# Side-chain changes in a nanobody designed against YoeB

The target is the endoribonuclease YoeB from Lachnospiraceae.

Target sequence: MRNLMWQSDAWQEYLEFQSNKTMLKRINLLLKDVMRNGYDASYGKVELLKGDFTGYASIRIDQKNRIIFEADESMVVVIQCGNHYKDH

Starting nanobody, numbered sequentially along the chain: QVQLQESGGGLVQAGGSLRLSCAASGTIFSSSKMGWYRQAPGKERELVASIVGDVIPKYADSVKGRFTISRDNAKNTVYLQMNSLKPEDTAVYYCAVTNLDFGGDLTSTTYWGQGTQVTVSS

Backbone model:
């Protein structure tokens, strides 16, 4: 199982889900699968990013929210856990 | 509408140091990718260093241990500290910022600086 590292704003986004038990459970299941399987995670639909974000992947939490991450053999780095459009 | 303002290029002797700066204006998300690319005459533009948010930077193998990228989020500025410069580092260095679009197809928009010349004499 890979280690998990958080970009600081992604961690803050994750913490904001503490009051939404259903979403938090889904996020935690998605993260556990990614930590085990990397880009081969199958619990959600992994979408590989292209262009300047090649090497990163996305999994939808819901219609508005995504986990954006990269993975190697030892680590998962989360750069987003939410939607960054919070000022809407 | 991100605008990039580069500085710090110039002529330096081999073994010397330069520090490049790129100030970005406009809306920059913390998950944006900021980076430095370079292009030598007759060669394709190549990634030198990048940083996404505040996580571990990435470097081209040819510059590892010599160059350090850093980011000051309060100033929306990315830096490239270049030490132990070699003539092969001679190139135009470009700052780039890429915002990730959270829309349906995960598209991104990359903004480029004008480039700054770095020339390393032997």

All structures, and all judgments of whether a change strengthens, weakens or preserves binding, are computed rather than measured.

1. Binding is evaluated for V52->L with D105->F, which together are predicted to make little difference. In CDR2, V52 rests against target F53, Y56 and I79, whereas leucine meets target G55, Y56 and E70 in a shifted pose. Neither side chain at CDR3 position 105 holds a steady contact. The interface seems rearranged without net benefit, and the starting design remains the parent.

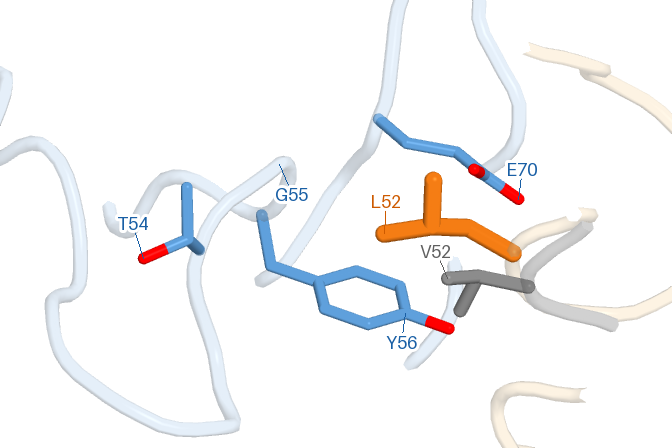
V52->L near target G55, Y56 and E70, with the old binder laid onto the new pose (old side chain gray, new orange, target residues blue). Throughout, dashed lines are the polar contacts of just the one model drawn; a bond that most other predictions lack is treated as absent in the text.

2. The pairing of V52->I and G103->I counts as a predicted setback for binding. The variant cannot be placed reliably on the target. Isoleucine adds bulk both beside target F53, Y56 and I79 and at a CDR3 glycine that only grazes target R66. Crowding at either site could be responsible.

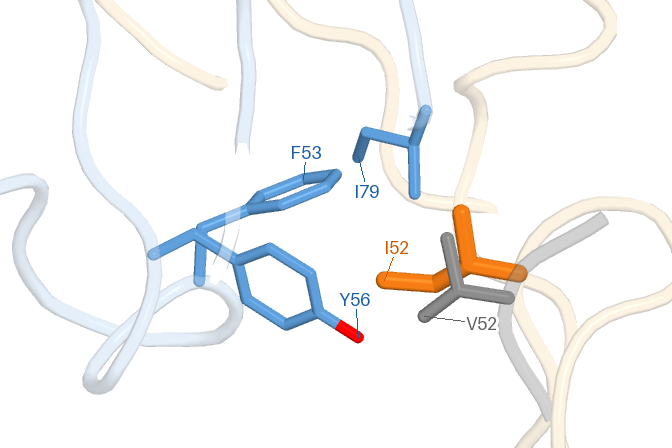
V52->I with target F53, Y56 and I79.

3. Taken on its own, L106->V appears in the model to favor binding strongly. This CDR3 leucine lies against target E47, L49, S58 and R66. Valine gives up S58, keeps the others and gains a backbone hydrogen bond to E47, while binder F102 reaches target R66 and binder F29 reaches target Y85. The shorter side chain plausibly lets the loop seat more closely. This variant becomes the parent.

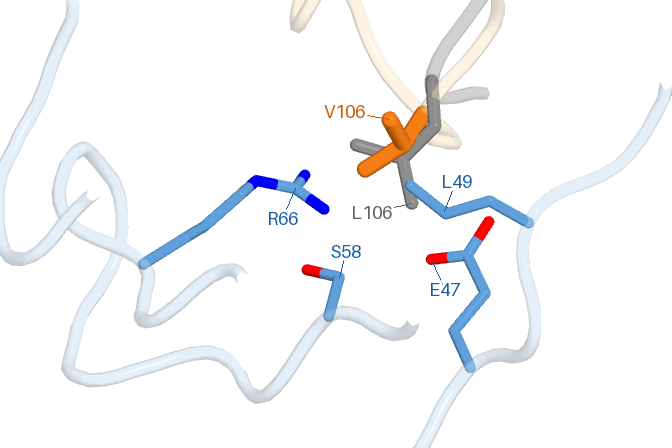
L106->V with target E47, L49, S58 and R66.

4. The L100->D variant is expected to bind far more weakly. Leucine in CDR3 covers target L49 and F53, but aspartate retains only F53. Nearby, binder F102 loses target R66 and H84, and binder G104 loses its backbone bond to R66. A carboxylate is costly to strip of water and probably suits this nonpolar patch poorly.

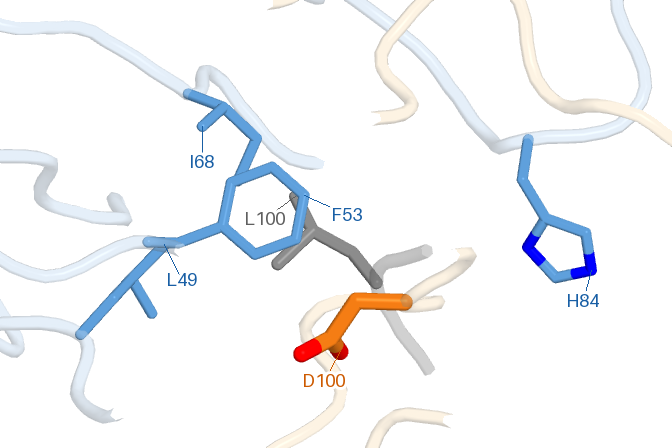
L100->D with target L49, F53, I68 and H84.

5. The computed outcome of G53->L is a large loss of binding. The CDR2 glycine hydrogen-bonds through its backbone to target Q7, and with leucine no dependable complex emerges. Such a close approach may leave no room for a side chain, or may need a conformation that glycine adopts most easily.

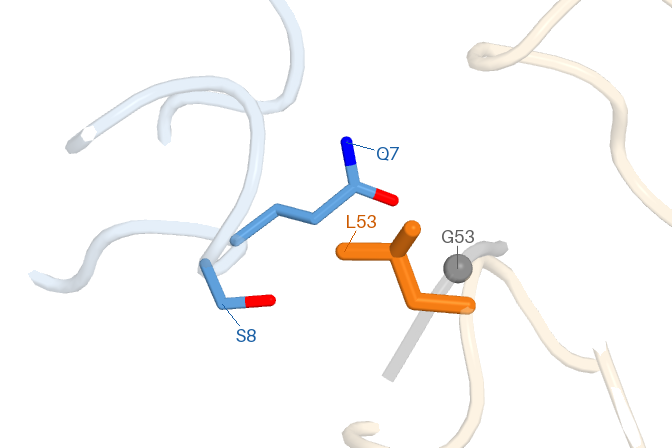
G53->L near target Q7 and S8, with the variant laid onto the earlier design's pose.

6. The binder bearing F29->Y and G104->T is predicted to hold the target better than the parent. In CDR1, tyrosine keeps target H84 but releases Y85. In CDR3, the backbone bond from position 104 moves from target R66 to R60, and binder G103 takes over R66. Binder S31 also bonds to target Q80. The extended hydrogen bonding may explain the gain, although neither change is isolated. Both are carried forward.

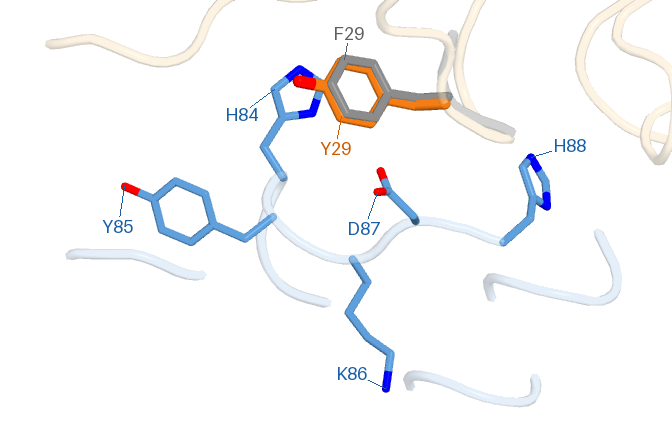
F29->Y with target H84, Y85, K86, D87 and H88.

7. Binding is evaluated for Y29->F with F102->L, which are predicted to weaken it. Phenylalanine at 29 regains target Y85. In CDR3, F102 spans target R66, I68, Q80 and H84, whereas leucine reaches only R66 and H84. A broad ring may fill this site better, but removing the tyrosine hydroxyl could also contribute.

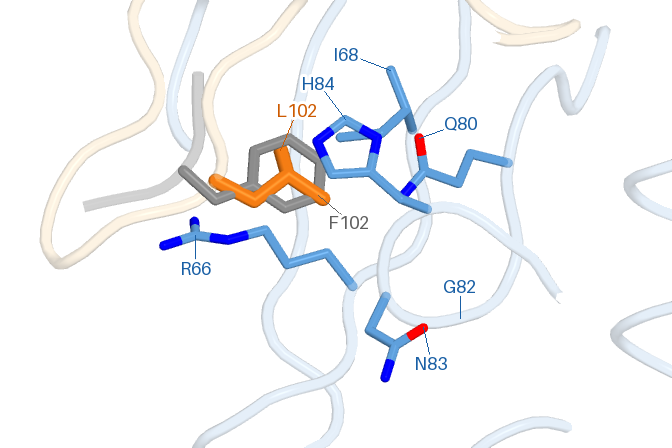
F102->L with target R66, I68, Q80 and H84.

8. V55->G rates as unfavorable for predicted binding. The CDR2 valine sits against target Q7 and V77, which glycine hardly reaches. The pose shifts, and binder D54 loses its hydrogen bonds to target S8. New backbone bonds to target Q7 apparently do not compensate, suggesting that valine helps position the loop.

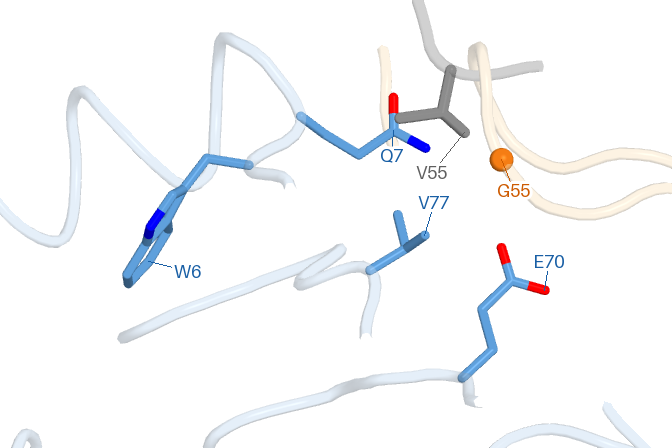
V55->G with target W6, Q7, E70 and V77.

9. Taken together, S30->A and S32->K appear in the model to disfavor binding strongly, and no credible pose is found. Alanine removes the CDR1 hydroxyl at a position that bonds to target Q7 and D9. Lysine puts a long, charged side chain where serine only brushes target F53. Either could disrupt the loop's fit.

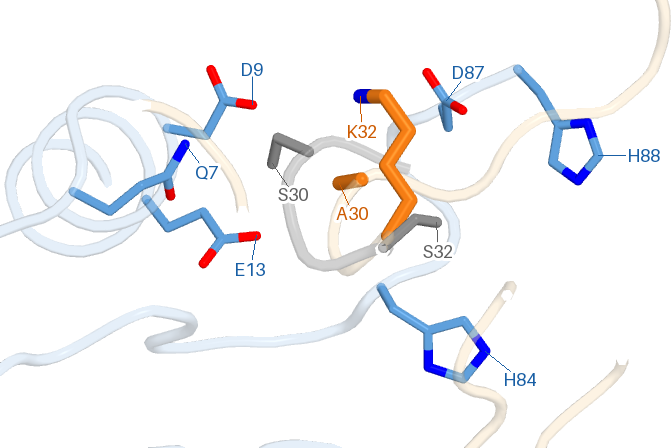
S30->A and S32->K with target Q7, D9, E13, H84, D87 and H88.

10. The variant with Y29->F and V106->L is expected to bind much less well. Phenylalanine keeps target H84 and adds H88. Leucine recovers target S58 but forfeits the backbone bond to target E47, and binder F102 loses target R66. This mirrors variant 3 and supports valine at 106, though the change at 29 may share in the loss.

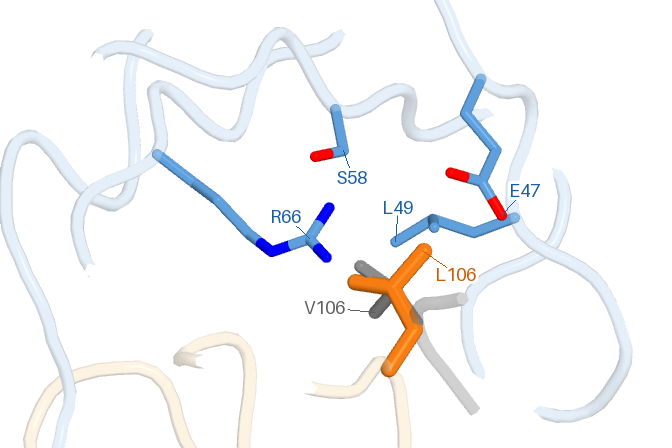
V106->L with target E47, L49, S58 and R66.

11. The computed outcome of T98->S with N99->Q, both in CDR3, is a loss of binding. Serine preserves threonine's contacts with target D52 and F53 and adds a hydrogen bond to D52. Glutamine skims target F53, where asparagine had no lasting partner. These contacts do not explain the decline.

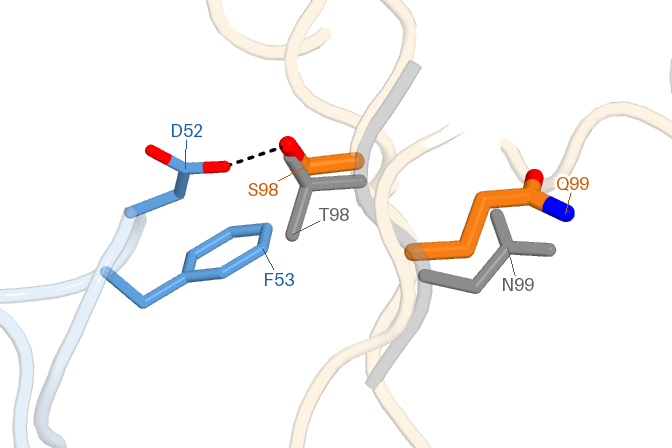
T98->S and N99->Q with target D52 and F53.

12. The binder bearing S31->T and D105->S is predicted to hold the target more tightly than the parent. In CDR1, threonine trades a hydrogen bond to target Q80 for nonpolar contact with target I79. In CDR3, serine removes a negative charge close to target E47. Binder F102 gains target Y85 but leaves I68. Relieved repulsion and the added methyl group are both plausible causes, and the pair enters the parent.

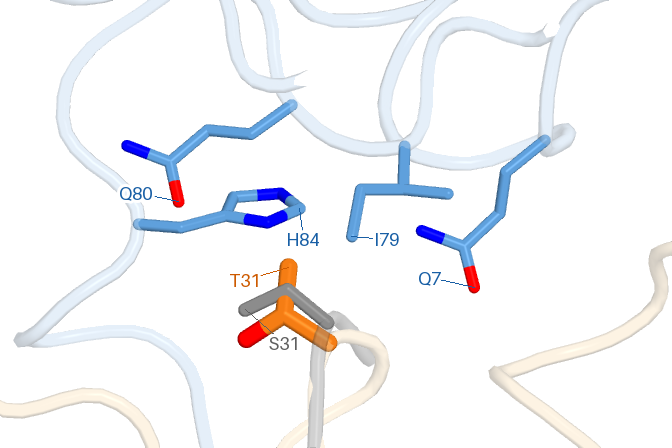
S31->T with target Q7, I79, Q80 and H84.

13. Binding is evaluated for Y29->Q with S30->E, which are predicted to weaken it greatly. The tyrosine ring now lies against target Y85, whereas glutamine only grazes target H84. Glutamate replaces serine's hydrogen bond to target D9 with a like charge beside it. Lost aromatic contact and new repulsion may both matter.

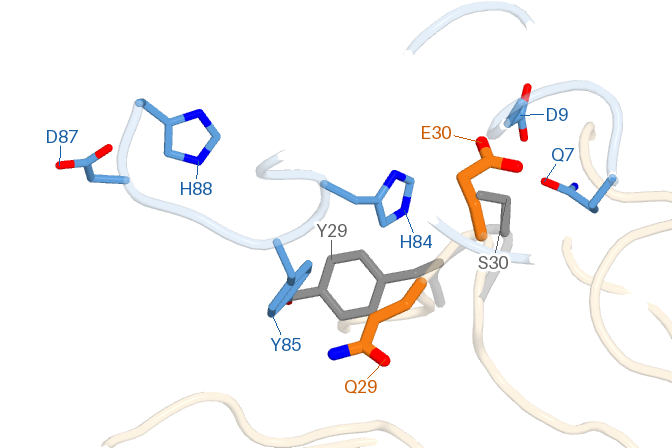
S30->E and Y29->Q with target Q7, D9, H84 and Y85.

14. The pairing of K33->R and S108->Y counts as a major predicted setback, leaving the binding mode unresolved. K33 in CDR1 bonds to the backbone of target D52 and lies along F53, a fit that arginine may not reproduce despite its matching charge. Tyrosine could also crowd target K50, D52 and F53, which the CDR3 serine scarcely meets.

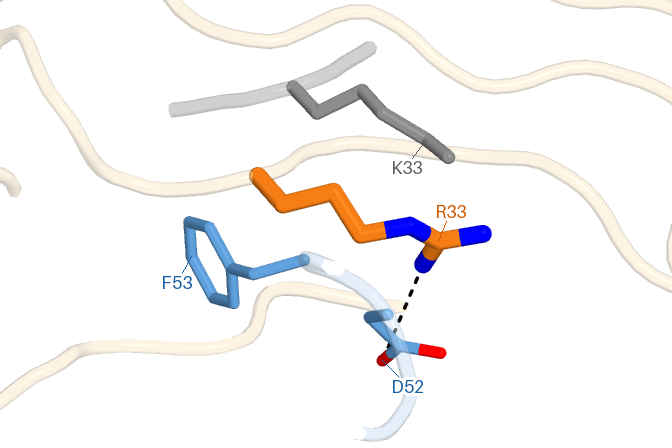
K33->R with target D52 and F53.

15. Taken together, T98->I and V106->E appear in the model to be highly unfavorable for binding, and the variant finds no reliable placement. Isoleucine removes a polar group beside target D52. Glutamate brings a negative charge to valine's site by target E47 and L49, which may be costly even with target R66 nearby. The effects cannot be separated.

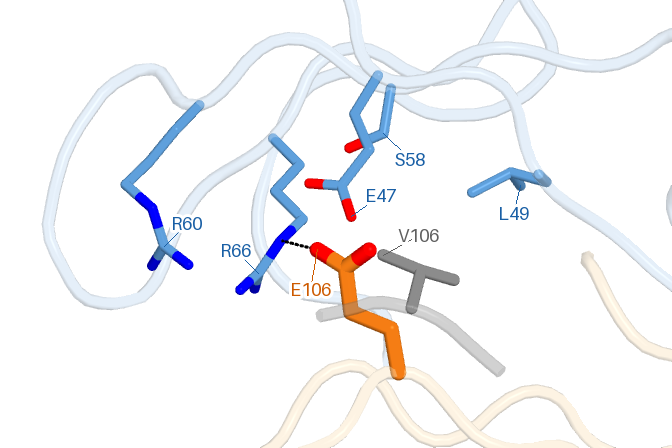
V106->E with target E47, L49, S58, R60 and R66.

16. The variant with Y29->V and S32->G is expected to bind far worse, and its pose is uncertain. Valine is probably too short to replace the ring against target Y85. S32 has little contact with target F53, but glycine there could loosen CDR1.

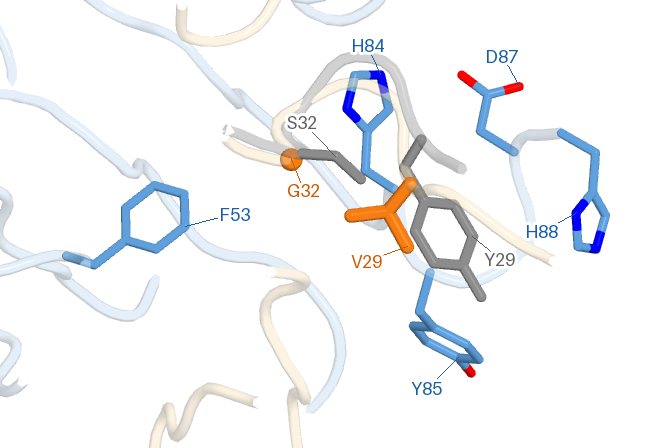
Y29->V and S32->G near target F53, H84 and Y85, with the variant laid onto the earlier design's pose.

17. The computed outcome of S32->G with I56->S is a large loss of binding. Position 32 remains marginal to target F53, while serine in CDR2 gives up isoleucine's hydrophobic contact with target M5. That lost contact is a plausible cause, but S32->G also appears in variant 16 and may carry its own cost.

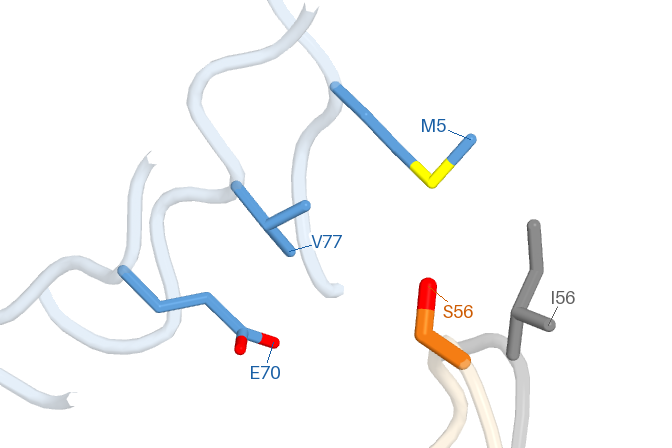
I56->S with target M5, E70 and V77.

18. The binder bearing S30->K and K33->N is predicted to hold the target far less well than the parent, with no trustworthy pose. Lysine complements target D9 in charge but may be too long for serine's site. Asparagine is probably too short to reach the backbone of target D52 while covering F53, as K33 does.

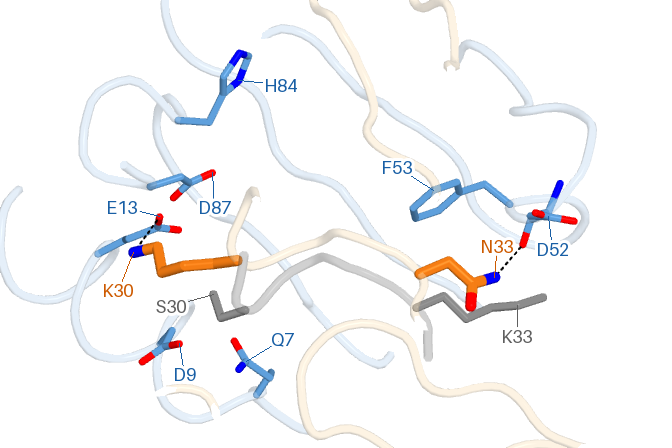
S30->K and K33->N with target Q7, D9, D52 and F53.

19. Binding is evaluated for V52->A, which is predicted to weaken it severely. Valine contacts target I79 in the parent, and with alanine no convincing complex forms. Since leucine is tolerated in variant 1, this position seems to need more nonpolar bulk than a methyl group supplies.

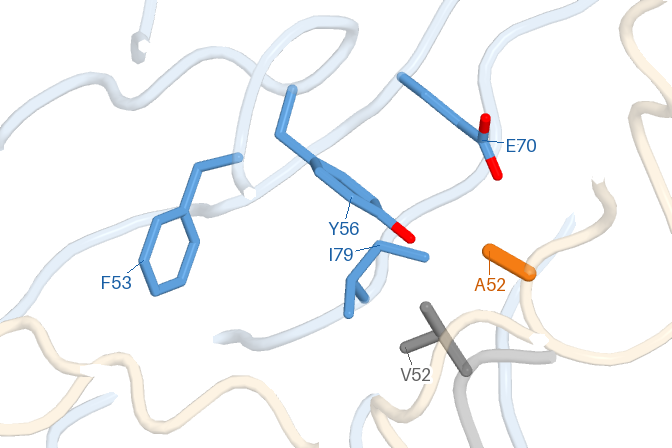
V52->A with target F53, Y56, E70 and I79.

The best design is variant 12, which combines F29->Y, S31->T, G104->T, D105->S and L106->V. Its interface is modelled with confidence, and it is predicted to bind far better than the starting nanobody.

Final sequence: QVQLQESGGGLVQAGGSLRLSCAASGTIYSTSKMGWYRQAPGKERELVASIVGDVIPKYADSVKGRFTISRDNAKNTVYLQMNSLKPEDTAVYYCAVTNLDFGTSVTSTTYWGQGTQVTVSS

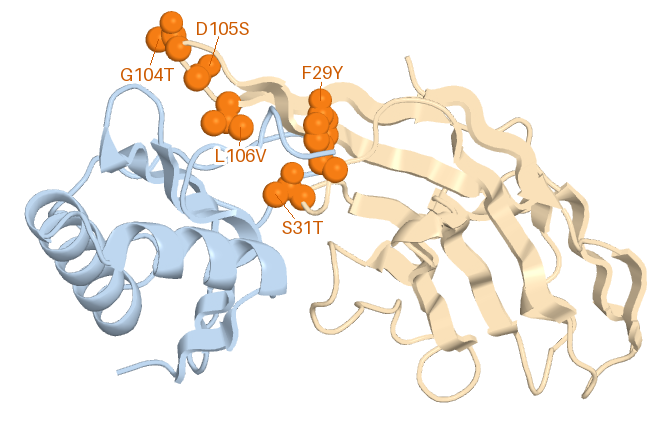
The final complex, with the target pale blue, the binder pale orange and the side chains that differ from the start as orange spheres.

The single changes give the clearest account of what the predictions favor. In CDR3, these are a compact valine at 106, against target E47, L49 and R66, and leucine rather than aspartate at 100, over target F53. In CDR2, they are glycine at 53, beside target Q7, and valines at 52 and 55, against target I79 and V77 respectively.

The paired changes support further preferences, less firmly. The predictions favor aromatic rings at binder positions 29 and 102 near target Y85, serine at 30 for target D9, lysine at 33 for target D52 and F53, and isoleucine at 56 for target M5. Threonines at 31 and 104 and an uncharged residue at 105 accompany the gains, with the backbone of 103 and 104 engaging the target's R60 and R66 region. Binder D54, K58 and T110 bond to target S8, E70 and D52 respectively, but are never varied. The predictions argue against placing acidic side chains beside target D9, E47 or the L49 and F53 patch, adding bulk at binder positions 53 or 106, and trimming the hydrophobic residues of CDR2.